A histidine in a loop of the DUF6894 domain-containing protein from Methylobacterium oxalidis sat at the heart of this binding site. Beside it, hydrophobic side chains from the target's strands and a helix formed a greasy patch with a largely acidic rim. The binder was an 80-residue helical minibinder. All structures and outcomes here came from computational prediction, and none was tested by experiment.

Target sequence: MMLRQWATGAVLTAKTRVPRFFFDIHDGETIHDEEGHNIANLDAARAHARHALSEMLAYELRQGNTPSIRVHVRNEAGAHVLTARGRGEVLIDEAPEGVACTRVENAESGTLSPLDRAAQHAMAAQRAIDADGSAALRHWADMLVWAIERAILRRPNAASRRKPE

Starting binder: MSEEERERLFREFERRAEEFALEIRRIRTLEEAERAFAKFLEFMDEFQESALSADEELNWLIFLVDMRLKMLIFRLRRAQ

Modelled complex:
């Protein structure tokens, strides 16, 4: 309710001077943050660093990489106030072919995985939106299709579905 | 500034930040990424001089775009 936000008018903006924090990214090399970001306090800066690091790690893991990324946070005085560190790996061990398989049926286009089905639906929606002519919806559909296809391409199973001739 | 003017400015900054986020998907070369980043820095300067420079939602969104652009640059440099 708006009433509580404005109990004393703009007093909550007593932070008219919002602190600025600088986020340097280290991933083999460093990109220094020269601009900074207006963030209310150290707890919020920690949350920003954690979220950014999590997103960066997730992206790299989906690409099949083994990331090791650090985010160093500096305040306006140039003092280091925290570091967020993260690394990750995805290890996939496949069972030997003859152990769990029927080897009976190497159906080249059997049941689609959930992501493959999602891709089919997203592409159908993209076609329908394109026929409708909505530019805004087209952008969203394009984003969804792209994200799903990237996720599929990064999965090991996709490569094993093809048979060499 | 009126509440209506502030709302309009908020939506404009939000829209522009989202356009940068979408552009990142289409960038394929380091040169393109560096040009986009230079334009983004101009956008950041404009935002930071605006009446909305302390807005938490906009700062969060712009922070995410900044991080994504920098990681894109890292990735493209490694592919060089």

The binder laid its third helix across the patch, with Phe63 and Asp66 against that histidine, the target's His37. Its second helix reached the target's Arg20, Glu35 and Gly36. Each candidate made one substitution in the incumbent, the best design up to that point.

F63Q brought a large predicted loss. The binder's Phe63 had nestled among the target's Phe23, His37, His48 and Ala52. Glutamine kept both histidines and hydrogen-bonded to His48, but let go of Phe23 and Ala52. A polar amide was probably a poor replacement for a ring that filled this partly hydrophobic pocket.

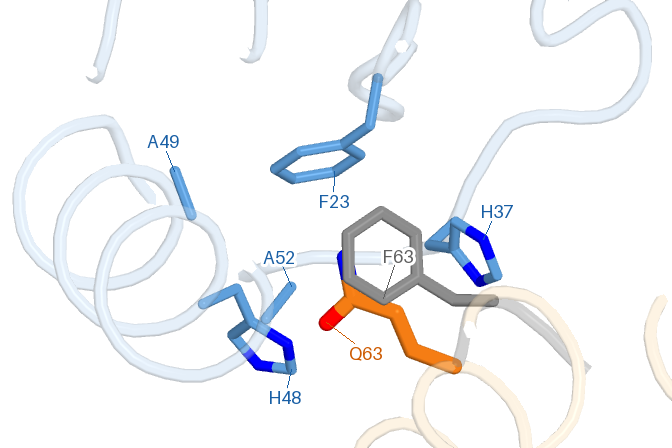
F63Q beside the target's Phe23, His37, His48 and Ala52, with the old side chain gray, the new one orange and target residues blue. Here and below, any dashes link polar atoms that lie close in one sampled model; the text follows the consensus of the predictions, so the two can differ.

With R68F, predicted affinity fell. The binder's Arg68 had formed a salt bridge with the target's Glu55, whereas phenylalanine found no stable partner. An uncharged ring had little to offer a carboxylate, which likely explained the drop.

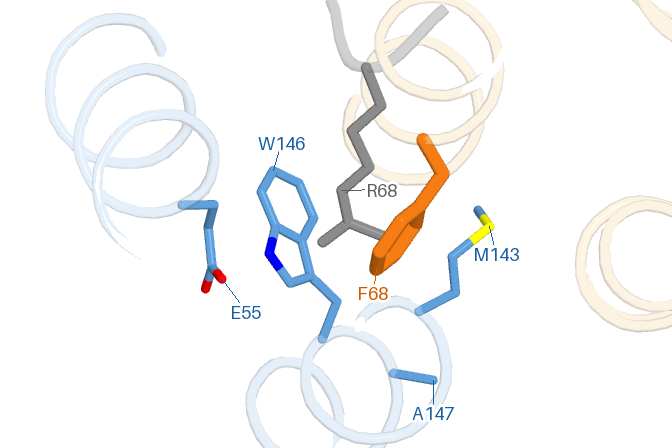
R68F with the target's Glu55, Met143, Trp146 and Ala147.

F74L improved the modelled interface. Leucine kept the phenylalanine's contacts with the target's Ile25, Asp27, Glu29 and Ile31, giving up only Thr30. Nearby, the binder's Met67 reached the target's Phe23, and its Met71 reached Glu60 and Ile69. The smaller hydrophobic side chain may have let the helix settle more snugly. This candidate became the incumbent.

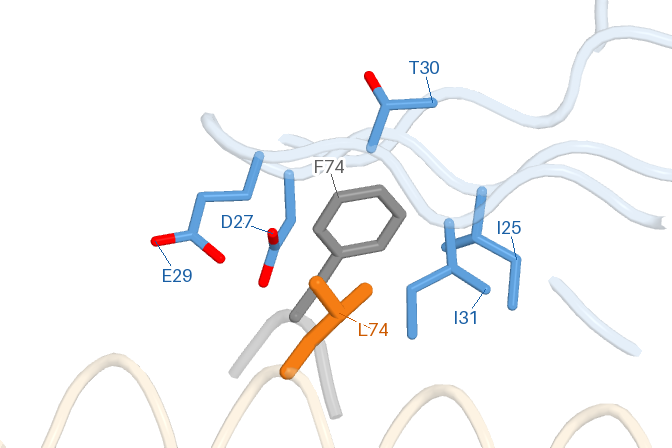
F74L among the target's Ile25, Asp27, Glu29, Thr30 and Ile31.

L74A gave a predicted loss. Alanine no longer reached the target's Ile25 and only grazed Asp27, Glu29 and Ile31. The binder shifted, and its Met71 and Ile73 lost packing too. A methyl group seemed too short to fill the space leucine had occupied.

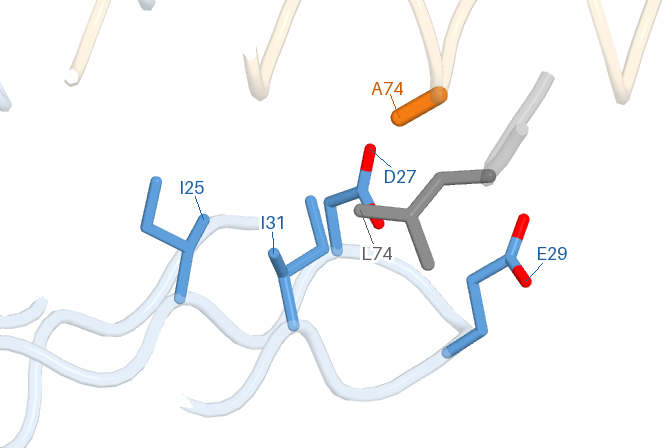
L74A with the target's Ile25, Asp27, Glu29 and Ile31.

L74Y was expected to reduce affinity sharply. Tyrosine hydrogen-bonded to the backbone of the target's Asp27 and stayed against Glu29 and Ile31, but lost Ile25. As the binder moved, its Met71 parted from the target's Glu60 and Ile69. Accommodating a large ring with a polar tip may have pulled the helix out of its seat, so Leu74 stayed.

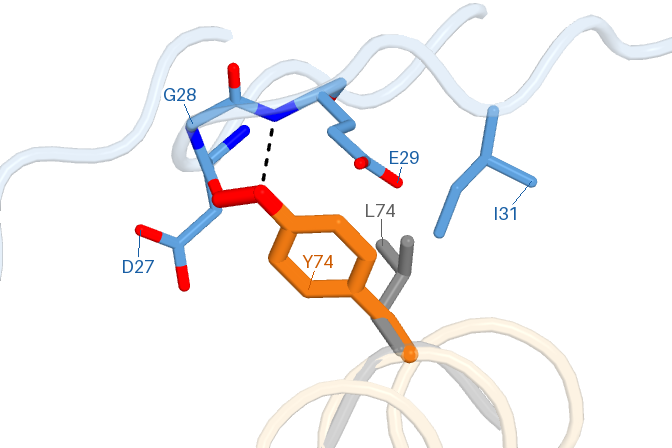
L74Y near the target's Asp27, Gly28, Glu29 and Ile31, with the old binder overlaid on the new pose.

E3W left predicted affinity essentially unchanged. Neither glutamate nor tryptophan made lasting contact with the target from this spot near the start of the binder's first helix. The pose moved, but the large aromatic side chain found nothing to hold.

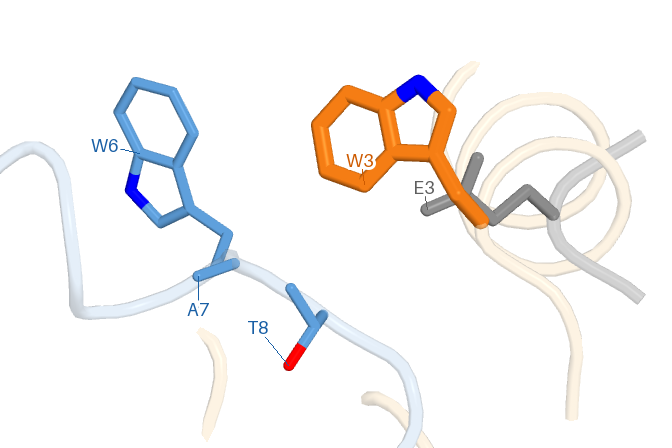
E3W with the target's Trp6, Ala7 and Thr8.

For E56K, the modelled interface held level. This substitution reversed a charge early in the binder's third helix and altered the pose. Neither side chain had a steady partner on the target, which was probably why the sign mattered so little.

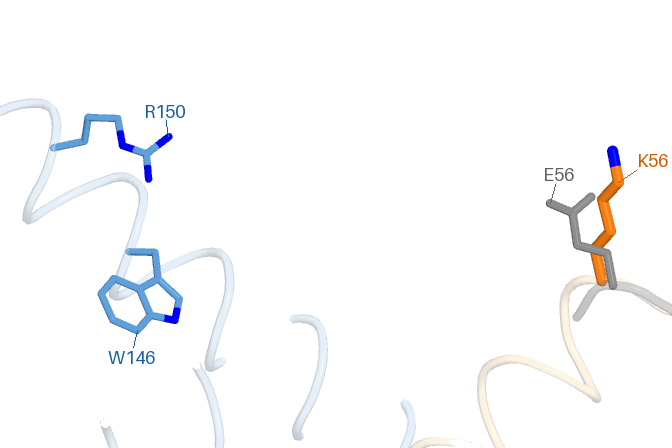
E56K with the target's Trp146 and Arg150.

R68Y lowered predicted affinity. Tyrosine replaced the salt bridge to the target's Glu55 with a hydrogen bond. The binder repositioned, gaining contacts around the target's Trp146 while its Met71 and Leu74 lost some of theirs. Both aromatic replacements had now fallen short of arginine, suggesting that Glu55 was best met by a positive charge.

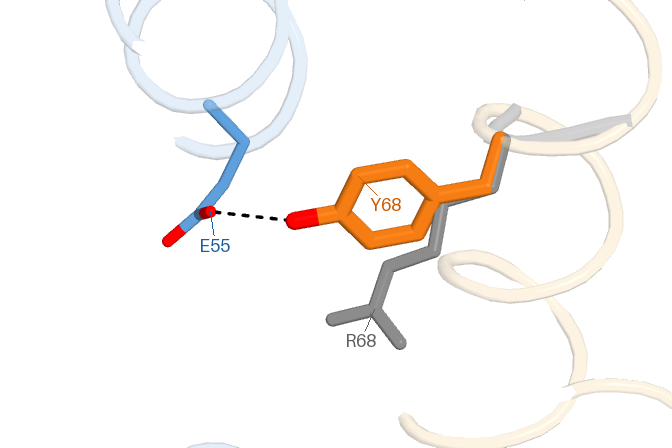
R68Y beside the target's Glu55, with the old binder overlaid on the new pose.

The modelled interface deteriorated badly with N59Y. The binder's Asn59 had rested against the target's Asn38, while tyrosine leaned on His48 instead. In the shifted pose, the binder lost the hydrogen bonds from its Ser53 backbone to Asn38 and from its Asp66 to His37. The bulky ring apparently disrupted a close fit along this target loop.

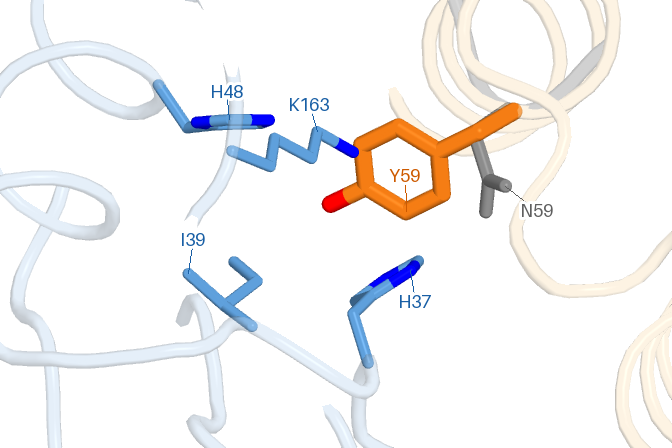
N59Y with the target's His37, Ile39, His48 and Lys163, the old binder overlaid on the new pose.

L64N produced no clear predicted gain or loss. The binder's Leu64 had packed against the target's His51, and asparagine, in a changed pose, merely brushed His51 and Glu55. That hydrophobic contact seemed to contribute little.

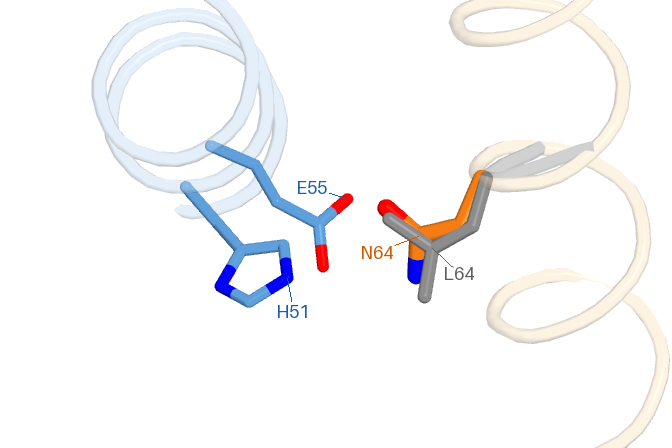
L64N near the target's His51 and Glu55, with the old binder overlaid on the new pose.

R25K was expected to leave affinity about where it was. Arg25, on the binder's first helix, had formed a salt bridge with the target's Asp142 in the starting design, but had no persistent contact in the incumbent. Lysine kept the charge and was equally unengaged.

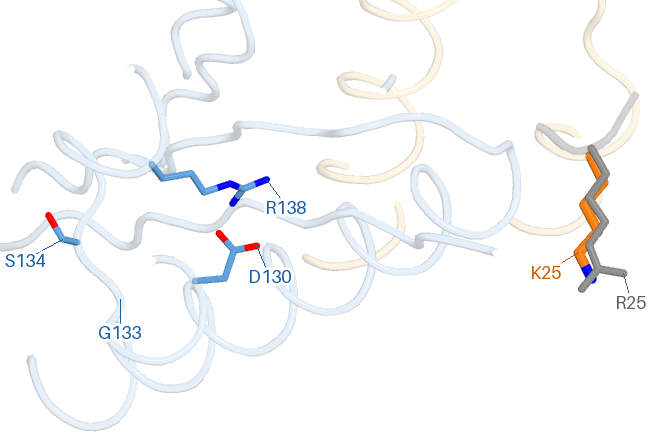
R25K with the target's Asp130, Gly133, Ser134 and Arg138.

Predicted affinity stayed roughly flat with L64I. Isoleucine lay against the target's His51 as leucine had, although the binder shifted and its Leu74 lost touch with the target's Asp27. With leucine, isoleucine and asparagine all faring alike, position 64 looked tolerant.

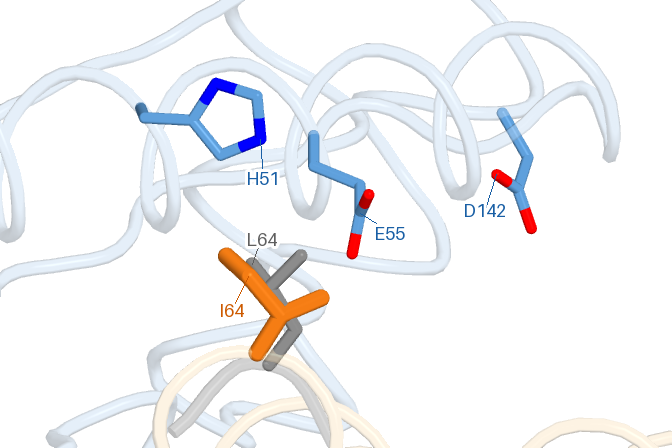
L64I with the target's His51, Glu55 and Asp142.

M71H delivered a predicted gain. The binder's Met71 had touched the target's Asp27, Met56, Glu60 and Ile69. In an adjusted pose, histidine gave up Asp27 and Ile69, kept Met56, added Tyr59 and hydrogen-bonded to Glu60. A compact ring able both to pack and to donate a hydrogen bond plausibly suited this boundary between hydrophobic and acidic surface. The candidate took over as incumbent, carrying Leu74 and His71.

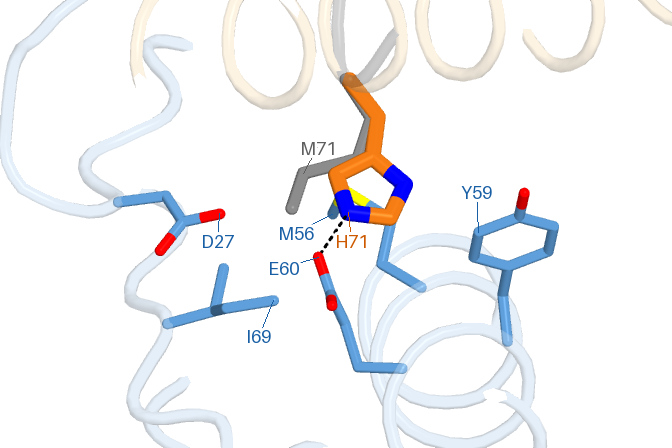
M71H among the target's Asp27, Met56, Tyr59, Glu60 and Ile69, with the old binder overlaid on the new pose.

M67R was expected to reduce affinity. The binder's Met67 had lain in the hydrophobic patch, against the target's Phe23, Ile25, Ala52 and Val71. Arginine kept Ala52 but turned toward Met56 and a salt bridge with Glu55, and the pose changed. Neither that bridge nor a new one from the binder's Glu14 to the target's Arg150 appeared to repay the lost nonpolar packing.

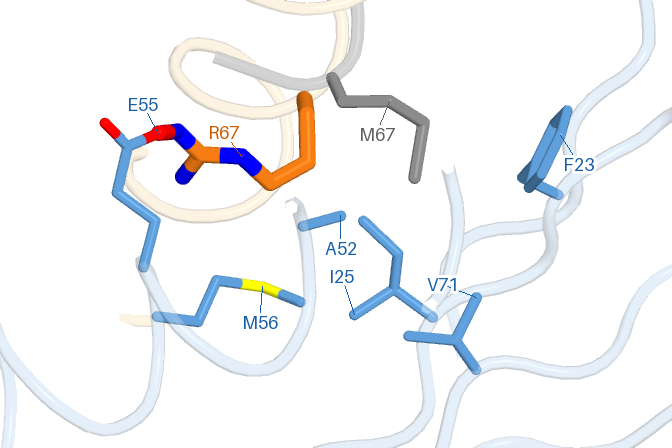
M67R with the target's Phe23, Ile25, Ala52, Glu55, Met56 and Val71.

With H71R, predicted affinity fell steeply. Arginine retained the target's Met56 but lost Tyr59 and the hydrogen bond to Glu60. The binder moved, and its Arg68 stopped packing against the target's Glu55. Despite the acidic neighbours, no salt bridge formed at position 71, so the fit of the side chain probably mattered more than a positive charge.

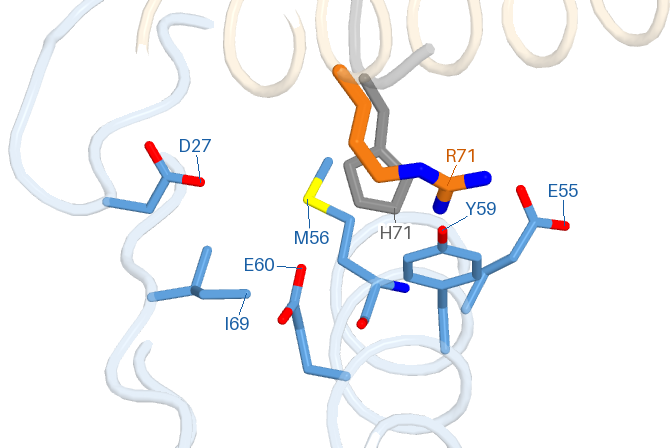
H71R with the target's Asp27, Glu55, Met56, Tyr59, Glu60 and Ile69.

D66S made little difference to the modelled interface. The binder's Asp66 had hydrogen-bonded to the target's His37 while sitting close to the like charge of Asp33. Serine removed both the bond and the repulsion, and hardly reached His37. Those effects may have cancelled, though the pose also shifted and brought the binder's first helix against the target's Asp142 and Trp146. The incumbent kept Asp66.

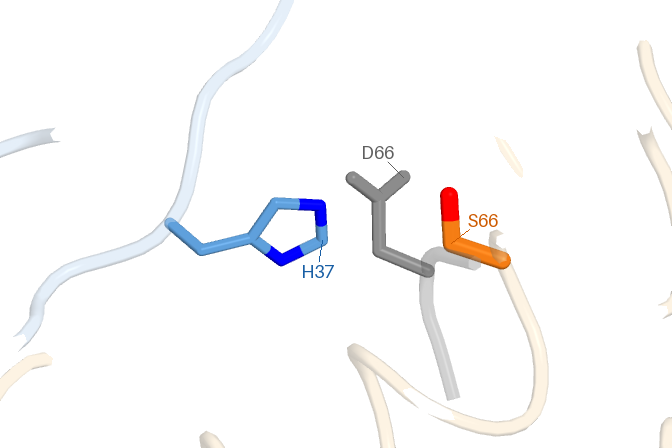
D66S beside the target's His37.

The best design overall combined F74L and M71H. It showed a large predicted gain over the starting binder, and its interface was modelled with confidence.

Final binder: MSEEERERLFREFERRAEEFALEIRRIRTLEEAERAFAKFLEFMDEFQESALSADEELNWLIFLVDMRLKHLILRLRRAQ

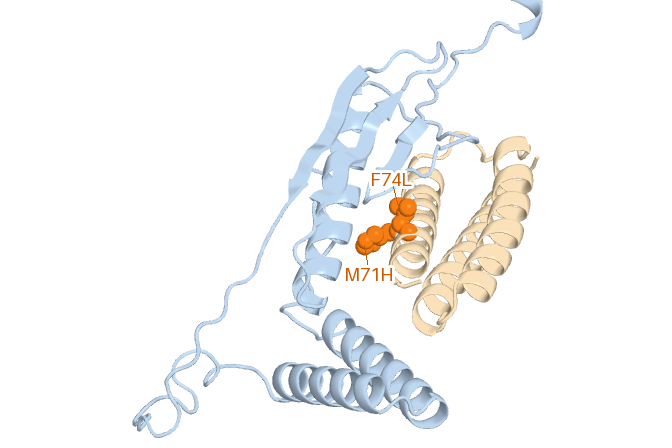
The whole final complex, with the target pale blue, the binder pale orange and the side chains that differ from the start as orange spheres.

For this target, the predictions favored a helix with hydrophobic side chains over the central patch and polar ones along its rim. On the binder, that meant phenylalanine at 63 between the target's Phe23, His37 and His48, methionine at 67 over Phe23, Ile25 and Val71, and a mid-sized leucine at 74 against Ile25 and Ile31. At the rim they favored a compact asparagine at 59 by the target's Asn38, arginine at 68 for Glu55, and histidine at 71 for Tyr59 and Glu60. The binder's Lys70, Arg77 and Arg78 also formed salt bridges with the acidic rim, but were never varied. Binder positions 3, 25, 56, 64 and 66 tolerated the substitutions tried.

The predictions weighed against polar or charged replacements at 63 and 67, aromatics at 68, a bulky ring at 59, arginine at 71, and anything as small as alanine or as large as tyrosine at 74. New hydrogen bonds and salt bridges tended not to help when they came at the expense of hydrophobic packing in the centre.